# Reading an antibody interface with lambda head decoration protein D

The target is bacteriophage lambda head decoration protein D from Desulfovibrio, possibly a single domain of it.

Target sequence: MSKVTAHSYEFGLRFSELVIHEIDTRYSREKVMLAASCGDLGFGTVLTRDADGNYTALKEADGTLGDAKAVLIQTAPNADAPQEVTVLRGYAIINKNKLLFDSSVVKKDEAVQALHDLGFAIRAIEEVEDDV

The binder is an antibody Fv with a heavy chain (HC) and a light chain (LC).

Starting design: VH: QVQLVQSGAEVKKPGASVKVSCKASGYSLEDSSVNWMRQAPGQGLEWMGWIIELFRITKYADKFQGRVTFTLDTSISTAYMELSRLRSDDTAVYYCARAEVETSYIDYWGQGTLVTVSS VL: DVVMTQSPLSLPVTLGQPASISCRSSQSVLDEKGDIRLHWYLQKPGQSPQLLIYKASNRFSGVPDRFSGSGSGTDFTLKISRVEAEDVGVYYCMQDRGFPYTFGQGTKLEIK

Predicted structure:
Amino acid sequence: MSKVTAHSYEFGLRFSELVIHEIDTRYSREKVMLAASCGDLGFGTVLTRDADGNYTALKEADGTLGDAKAVLIQTAPNADAPQEVTVLRGYAIINKNKLLFDSSVVKKDEAVQALHDLGFAIRAIEEVEDDV
Amino acid sequence: QVQLVQSGAEVKKPGASVKVSCKASGYSLEDSSVNWMRQAPGQGLEWMGWIIELFRITKYADKFQGRVTFTLDTSISTAYMELSRLRSDDTAVYYCARAEVETSYIDYWGQGTLVTVSS
Amino acid sequence: DVVMTQSPLSLPVTLGQPASISCRSSQSVLDEKGDIRLHWYLQKPGQSPQLLIYKASNRFSGVPDRFSGSGSGTDFTLKISRVEAEDVGVYYCMQDRGFPYTFGQGTKLEIK
Repeated sequence: MSKVTAHSYEFGLRFSELVIHEIDTRYSREKVMLAASCGDLGFGTVLTRDADGNYTALKEADGTLGDAKAVLIQTAPNADAPQEVTVLRGYAIINKNKLLFDSSVVKKDEAVQALHDLGFAIRAIEEVEDDV
Repeated sequence: QVQLVQSGAEVKKPGASVKVSCKASGYSLEDSSVNWMRQAPGQGLEWMGWIIELFRITKYADKFQGRVTFTLDTSISTAYMELSRLRSDDTAVYYCARAEVETSYIDYWGQGTLVTVSS
Repeated sequence: DVVMTQSPLSLPVTLGQPASISCRSSQSVLDEKGDIRLHWYLQKPGQSPQLLIYKASNRFSGVPDRFSGSGSGTDFTLKISRVEAEDVGVYYCMQDRGFPYTFGQGTKLEIK
């Protein structure tokens, strides 16, 4: 039905809003495993990697920010088992205004700096409505 | 004006190394890649790779992997290409060229540096 | 590697007449943004290459409007509507869709 077509088109538009440029998708993208029961994660979610090598949303606890490792470039519904997802690992220009953070994250600028240190280039692009 | 000015011609023996410089003016190296190409006498163009300061990454064409090193000194707006273990078939004109990171196409080229490798 | 194949390799042309150069890629050069990663360069005698056309059909700054590019898929064409003496040189198509970036063999344009 048309839902699949509409979903694919919507993915492309959100992708171009977050990801301004990739030098080569072989460098910038990686398939990784999300941990089981890590909740519903949205496109642009900043992720960390746990001790088992599984990815979860980046979180901040007791004033300590986790270690930002990737940016999710798909949606991922909560699942009872680990699931394979595609992430950006660096080597891309991203619009930081389109990143998503878990509600626990206060130190967003530190997370963005950590992404920069991984080889992301960070821009802040404000969306301007079309002229009428 | 965007300009890339390369170091002068070099004559080398097989087994030696060569380091070619490429000084950029009229734009910022931080927003651009520096691409390196070569052209053997009477032959076509061959891409060797690029270096991108913005992402702190280099890419070498597989043919040159292990023999070539690209570096940048952004304080003097200069890129370098070093090719080691030279062979006679490395004789070529070597070019640096700019691509803006966002558009990625190579637009402005240096004047070229002839490297001659002979016994 | 993406192989870029040009034809003809030698192109003698009478001044004022049109010229056409073909370039074929061994695989698609369309990127995820919908850009055609195919570019045309001219290397005049004794000079370094200069960009003429980027992304298949866009004239670079300062390039005369007698130059045009077209094509899609794997087949691309560079056209010169009226050849001038300053157009002499070797024309290269180039793809930067995938690593390594590759050039065609070149088409030598000469005035006959």

The site spans helices, strands and loops within target segments Phe15 to Arg29, Tyr91 to Ile93 and His116 to Arg123. Numbering is sequential along each chain; binder residues carry HC or LC, and all others are the target's.

All structures and binding effects here are model predictions, so experiments might disagree. Each mutant is compared with the reference, the best design so far. Initially that is the starting design, which the model cannot place reliably on the target.

## Mutant 1

With the original contacts unknown, is it true that HC Arg56Trp, HC Ser104Phe and LC Phe99Glu would leave binding unaffected?

No, predicted binding drops. The pose remains uncertain, so contacts cannot explain why.

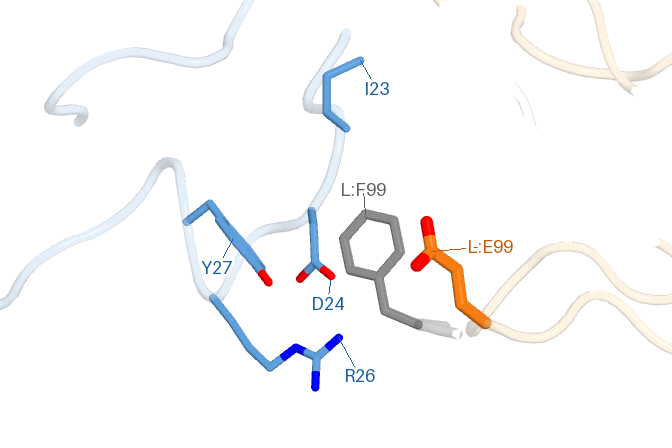
LC Phe99Glu is shown with target Ile23, Asp24, Arg26 and Tyr27, the old side chain gray, the new orange and the target blue. In every panel, a dashed line is a polar contact in that particular model; only those that persist from model to model count as bonds in the text.

## Mutant 2

HC Phe55Val and HC Arg56Val shorten neighboring CDR-H2 side chains. Is binding enhanced?

No, it is predicted to diminish. Losing the ring or the charge could matter, but no dependable pose emerges.

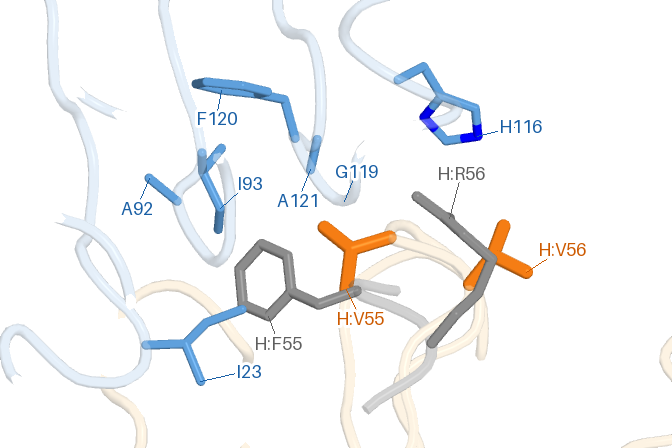
HC Phe55Val and HC Arg56Val appear with target Ile23, Ile93 and His116.

## Mutant 3

Is binding impaired by HC Glu102Gly and HC Ser104Tyr in CDR-H3, plus the CDR-L1 charge reversal LC Lys33Asp?

Yes, modelled binding is impaired. Placement is too doubtful to suggest a cause.

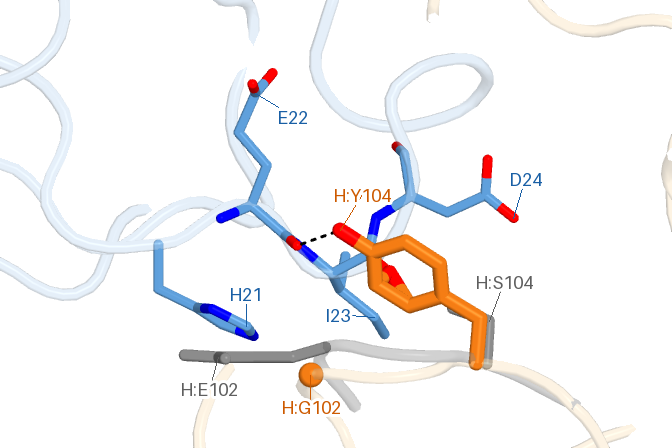
HC Ser104Tyr and HC Glu102Gly appear with target His21 to Asp24, the old binder overlaid on the new pose.

## Mutant 4

Does combining HC Ile57Val, HC Ser104Tyr and LC Phe99Ile improve binding, or is it a liability?

Neither; the prediction is roughly neutral. The pose is unresolved, and the starting design remains the reference.

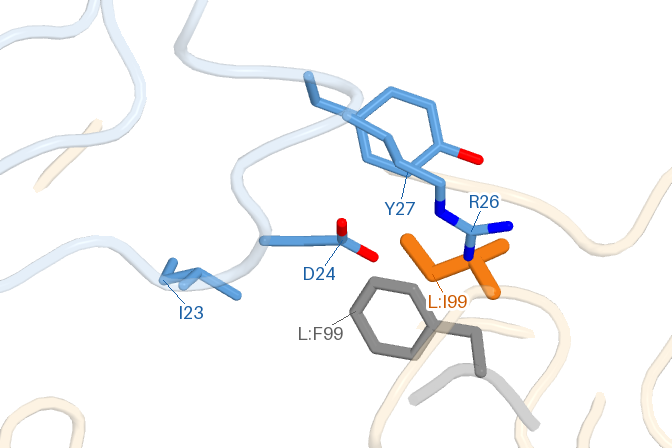
LC Phe99Ile appears with target Ile23, Arg26 and Tyr27.

## Mutant 5

Is binding worse or better with HC Ile57Met in CDR-H2 and HC Glu102Ile in CDR-H3?

Better, the model predicts, and both swaps carry forward. A credible pose appears, with HC Met57 against target Tyr27 and Tyr91, and HC Ile102 against His21. Flexible methionine and nonpolar isoleucine plausibly suit these rings, though neither can be credited alone.

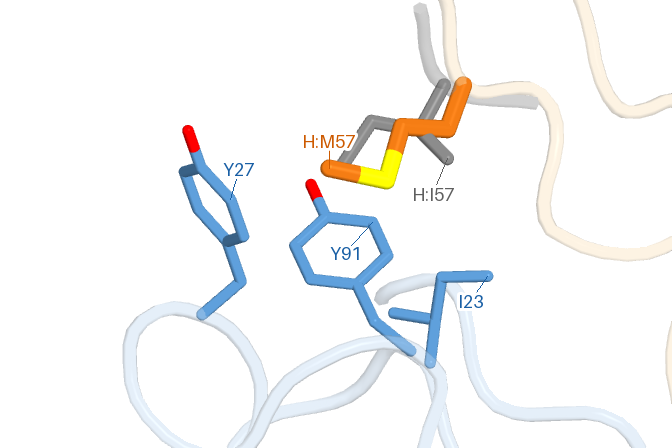
HC Ile57Met appears with target Ile23, Tyr27 and Tyr91.

## Mutant 6

The swaps are HC Phe55Leu, HC Arg56Asn and LC Phe99Trp. In the reference, HC Phe55 nestles among target Ile23, Tyr91, Ala92, Ile93 and Ala121, HC Arg56 touches and hydrogen-bonds to His116, and LC Phe99 meets Tyr27. Do they help or hurt?

They hurt predicted binding badly, and the pose becomes unreliable. Disrupted CDR-H2 packing and hydrogen bonding are likely causes, although the bulkier tryptophan may contribute.

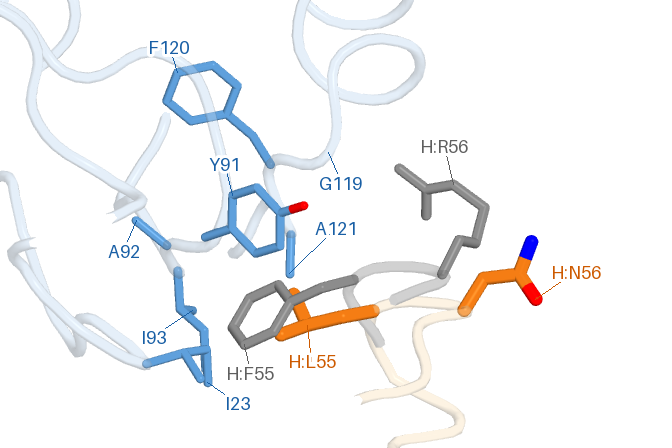
HC Phe55Leu and HC Arg56Asn appear with target Ile23, Tyr91 and Ile93.

## Mutant 7

HC Leu54 touches target Ile93 and Ala121, HC Met57 touches Tyr27 and Tyr91, and HC Ala99 has no lasting contact. Is it true that HC Leu54Val, HC Met57Ala and HC Ala99Gly would leave binding unaffected?

No, computed binding drops, with no trustworthy pose. The shorter CDR-H2 side chains may fail to reach their nonpolar partners.

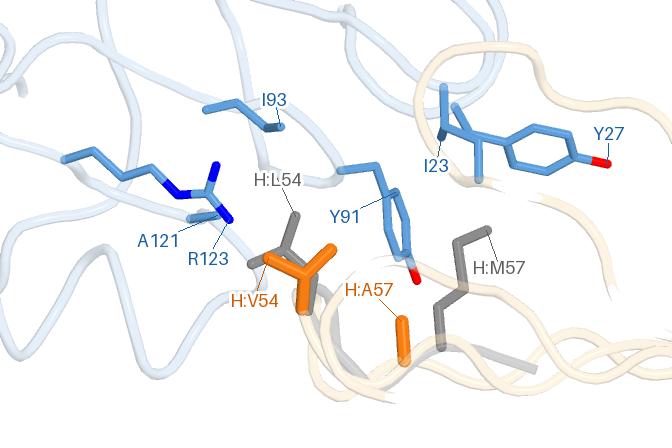
HC Leu54Val and HC Met57Ala appear with target Tyr27, Tyr91, Ile93 and Ala121.

## Mutant 8

HC Phe55Val and HC Arg56Ala remove the ring beside target Ile23 and Ile93 and the side chain bonded to His116. Is binding enhanced?

No, predicted binding is greatly diminished, and placement turns uncertain. Small side chains probably cannot replace those interactions, consistent with mutants 2 and 6.

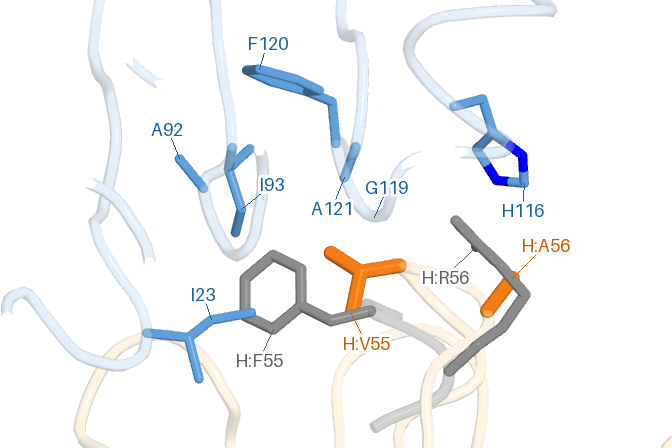
HC Phe55Val and HC Arg56Ala appear with target Ile23, Ile93 and His116.

## Mutant 9

LC Glu32 grazes target Thr25, LC Lys33 hydrogen-bonds to His21, and LC Asp96 has no persistent target partner. Is binding impaired by LC Glu32Asp, LC Lys33Tyr and LC Asp96Asn?

Not at all; predicted binding is enhanced, and this becomes the reference. LC Asp32 rests against Thr25 and hydrogen-bonds to it. LC Tyr33 lies against Phe15 and Glu22, hydrogen-bonding to the latter, while LC Asn96 stays unengaged. A closer CDR-L1 fit probably explains the gain.

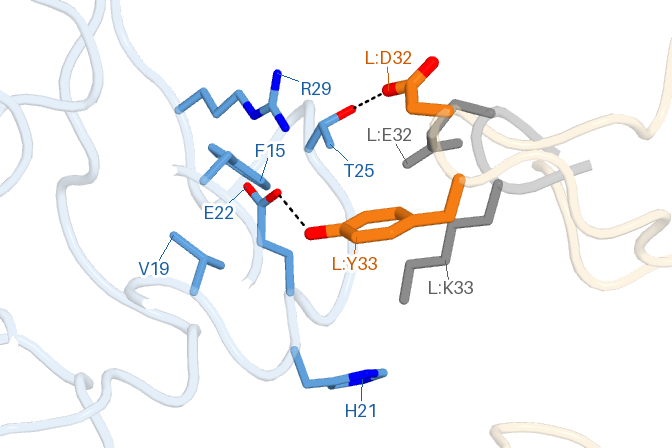
LC Lys33Tyr and LC Glu32Asp appear with target Phe15, Glu22 and Thr25.

## Mutant 10

HC Thr103 lacks a stable target contact, and LC Gly98 in CDR-L3 only brushes Arg26. Does pairing HC Thr103Lys with LC Gly98Asp improve binding, or is it a liability?

It improves modelled binding, and both swaps are kept. LC Asp98 forms a salt bridge with Arg26, while HC Lys103 gains no partner. The charge pairing is the likelier cause, though it is not tested alone.

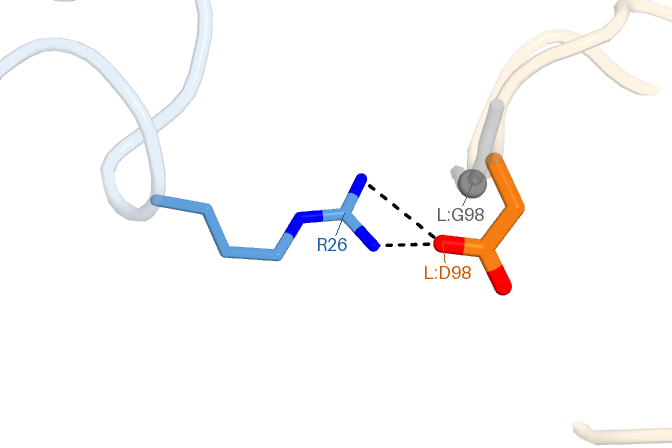
LC Gly98Asp appears with target Arg26.

## Mutant 11

HC Phe55 fills its nonpolar patch, and the HC Val101 backbone hydrogen-bonds to target His21. Is binding worse or better with HC Phe55Leu and HC Val101Tyr?

Far worse, by prediction. HC Leu55 keeps Ile23, Ile93 and Ala121 but loses Tyr91 and Ala92. HC Tyr101 retains the backbone bond and takes over His21 and Ile93 from HC Ile102. Elsewhere, HC Ile52 loses Ile23, HC Leu54 reaches Arg123, and LC Asp98 nears the like-charged Asp24. An underfilled patch and crowding in CDR-H3 may both contribute.

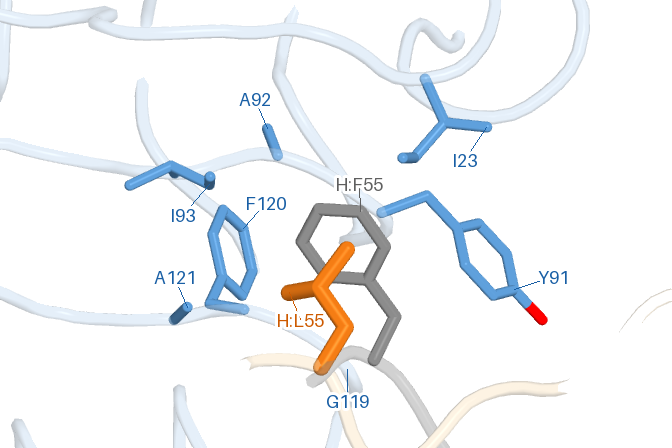
HC Phe55Leu appears with target Ile23, Tyr91, Ala92 and Ile93.

## Mutant 12

HC Ile52 touches target Ile23, HC Leu54 touches Ile93 and Ala121, and LC Asp32 hydrogen-bonds to Thr25. Do HC Ile52Leu, HC Leu54Ile and LC Asp32Glu help or hurt?

They hurt predicted binding. All three keep their partners, while packing against His21 passes from HC Ile102 to HC Val101. These contacts do not clearly explain the loss.

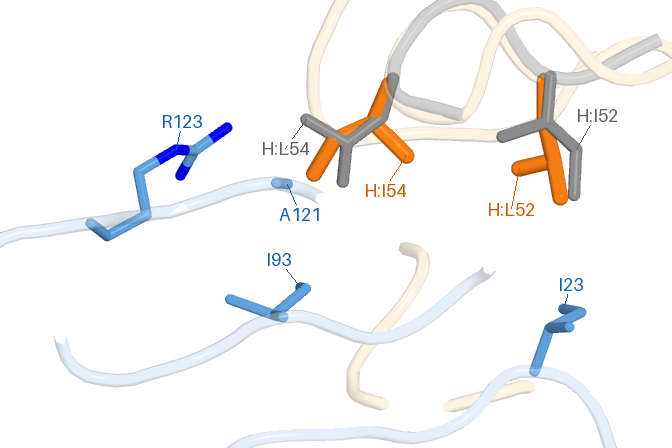
HC Leu54Ile and HC Ile52Leu appear with target Ile23, Ile93 and Ala121.

## Mutant 13

HC Asp31 in CDR-H1 forms a salt bridge with target Arg123, while HC Ile52 and HC Leu54 cover Ile23, Ile93 and Ala121. Is it true that HC Asp31Pro, HC Ile52Val and HC Leu54Phe would leave binding unaffected?

No, binding is expected to drop. HC Phe54 keeps Ile93 and Ala121, but HC Pro31 and HC Val52 disengage. The lost bridge and shorter reach are plausible causes.

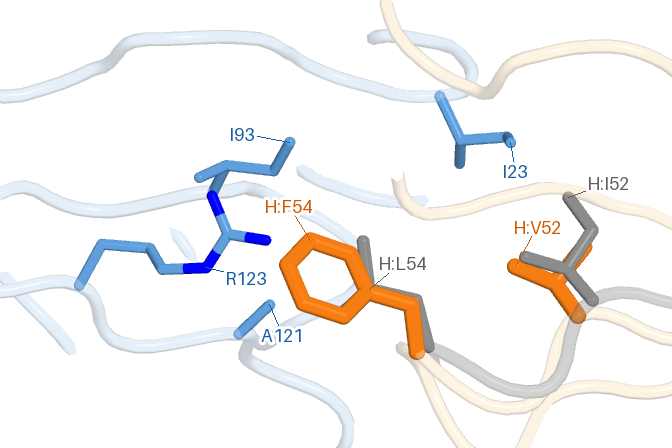
HC Leu54Phe and HC Ile52Val appear with target Ile23, Ile93, Ala121 and Arg123.

## Mutant 14

LC Tyr33 hydrogen-bonds to target Glu22, and LC Asp98 pairs with Arg26. Is binding enhanced by LC Tyr33His and LC Asp98Arg?

No, computed binding is sharply diminished. LC His33 touches Phe15 but lacks the Glu22 bond. LC Arg98 puts positive charge beside Arg26, and LC Arg97 loses its backbone hydrogen bond there. Repulsion probably compounds the lost bonds.

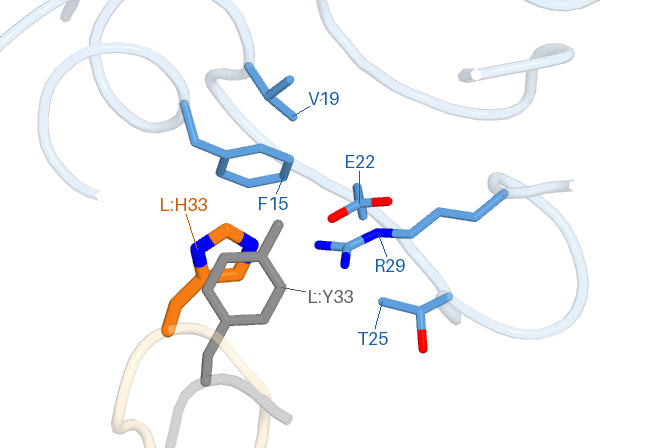
LC Tyr33His appears with target Phe15 and Glu22.

## Mutant 15

HC Ser33Ala and HC Val34Thr in CDR-H1 and HC Ile106Val in CDR-H3 replace residues without consistent target contacts. Is binding impaired?

Not at all; predicted binding is enhanced, and all three join the reference. The new residues also lack such contacts, so any effect is presumably indirect, perhaps through loop shape.

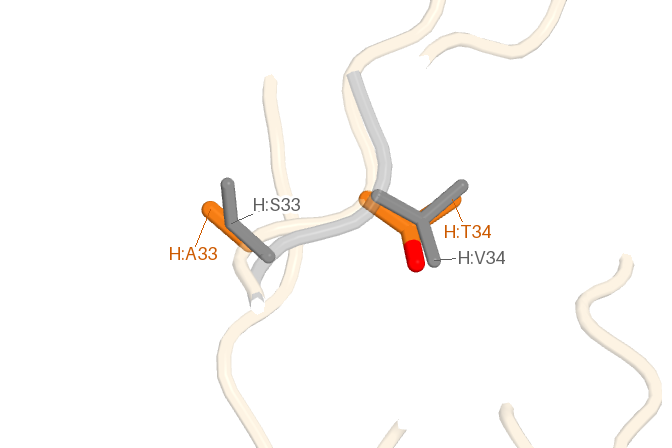
HC Ser33Ala and HC Val34Thr appear with no target residue near enough to draw.

## Mutant 16

LC Arg97 makes a backbone hydrogen bond to target Arg26 despite sharing its charge, and LC Phe99 leans on Tyr27. Does combining LC Arg97Met and LC Phe99Tyr improve binding, or is it a liability?

It is a predicted liability. Both contacts survive and the like-charge pairing disappears, leaving the decline unexplained.

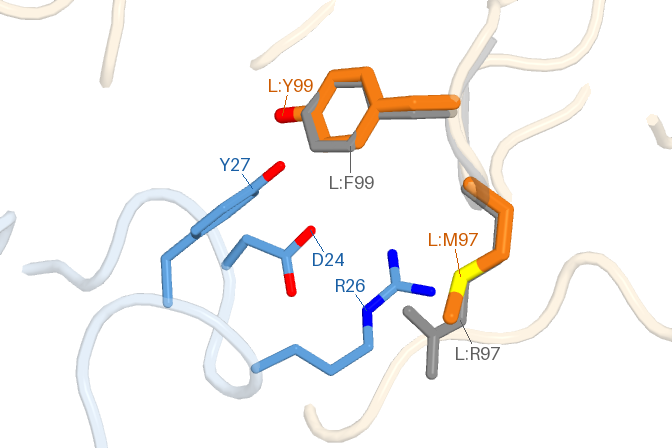
LC Arg97Met and LC Phe99Tyr appear with target Asp24, Arg26 and Tyr27.

## What this target wants

Mutant 15 is the best overall, combining the swaps of mutants 5, 9, 10 and 15. Its predicted binding is far better than the starting design's, with moderate confidence in the interface.

Final design: VH: QVQLVQSGAEVKKPGASVKVSCKASGYSLEDSATNWMRQAPGQGLEWMGWIIELFRMTKYADKFQGRVTFTLDTSISTAYMELSRLRSDDTAVYYCARAEVIKSYVDYWGQGTLVTVSS VL: DVVMTQSPLSLPVTLGQPASISCRSSQSVLDDYGDIRLHWYLQKPGQSPQLLIYKASNRFSGVPDRFSGSGSGTDFTLKISRVEAEDVGVYYCMQNRDFPYTFGQGTKLEIK

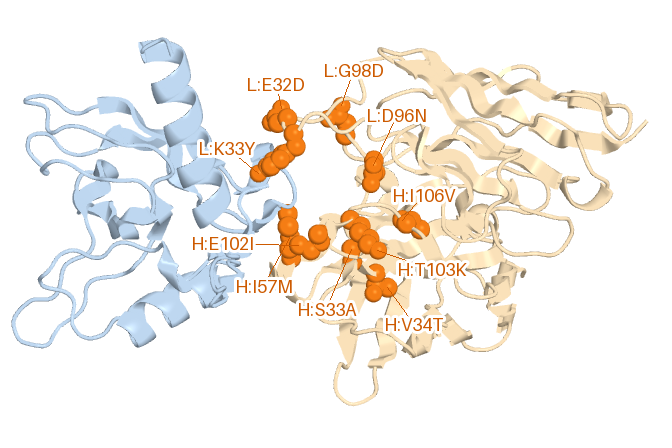
The final complex shows the target in pale blue and the binder in pale orange, with side chains changed from the start as orange spheres.

The predictions favor a nonpolar CDR-H2 core, centered on an aromatic HC Phe55 among target Ile23, Tyr91, Ala92, Ile93 and Ala121. Around it, HC Trp50 and HC Ile52 cover Ile23, and HC Leu54 covers Ile93 and Ala121. HC Met57 and LC Phe99 meet Tyr27, while HC Ile102 meets His21 and Ile93.

At the rim, they favor acids facing target arginines: HC Asp31 at Arg123 and LC Asp98 at Arg26. Hydrogen bonds link LC Asp32 to Thr25, LC Tyr33 to Glu22, HC Lys59 to Tyr27, and HC Arg56 to the backbone of His116 and Phe120.

They disfavor shrinking the CDR-H2 side chains, especially HC Phe55, and placing positive charge at LC position 98. Even conservative swaps that keep their contacts can lower predicted binding. Because every mutant combines swaps, these preferences for individual positions remain inferences.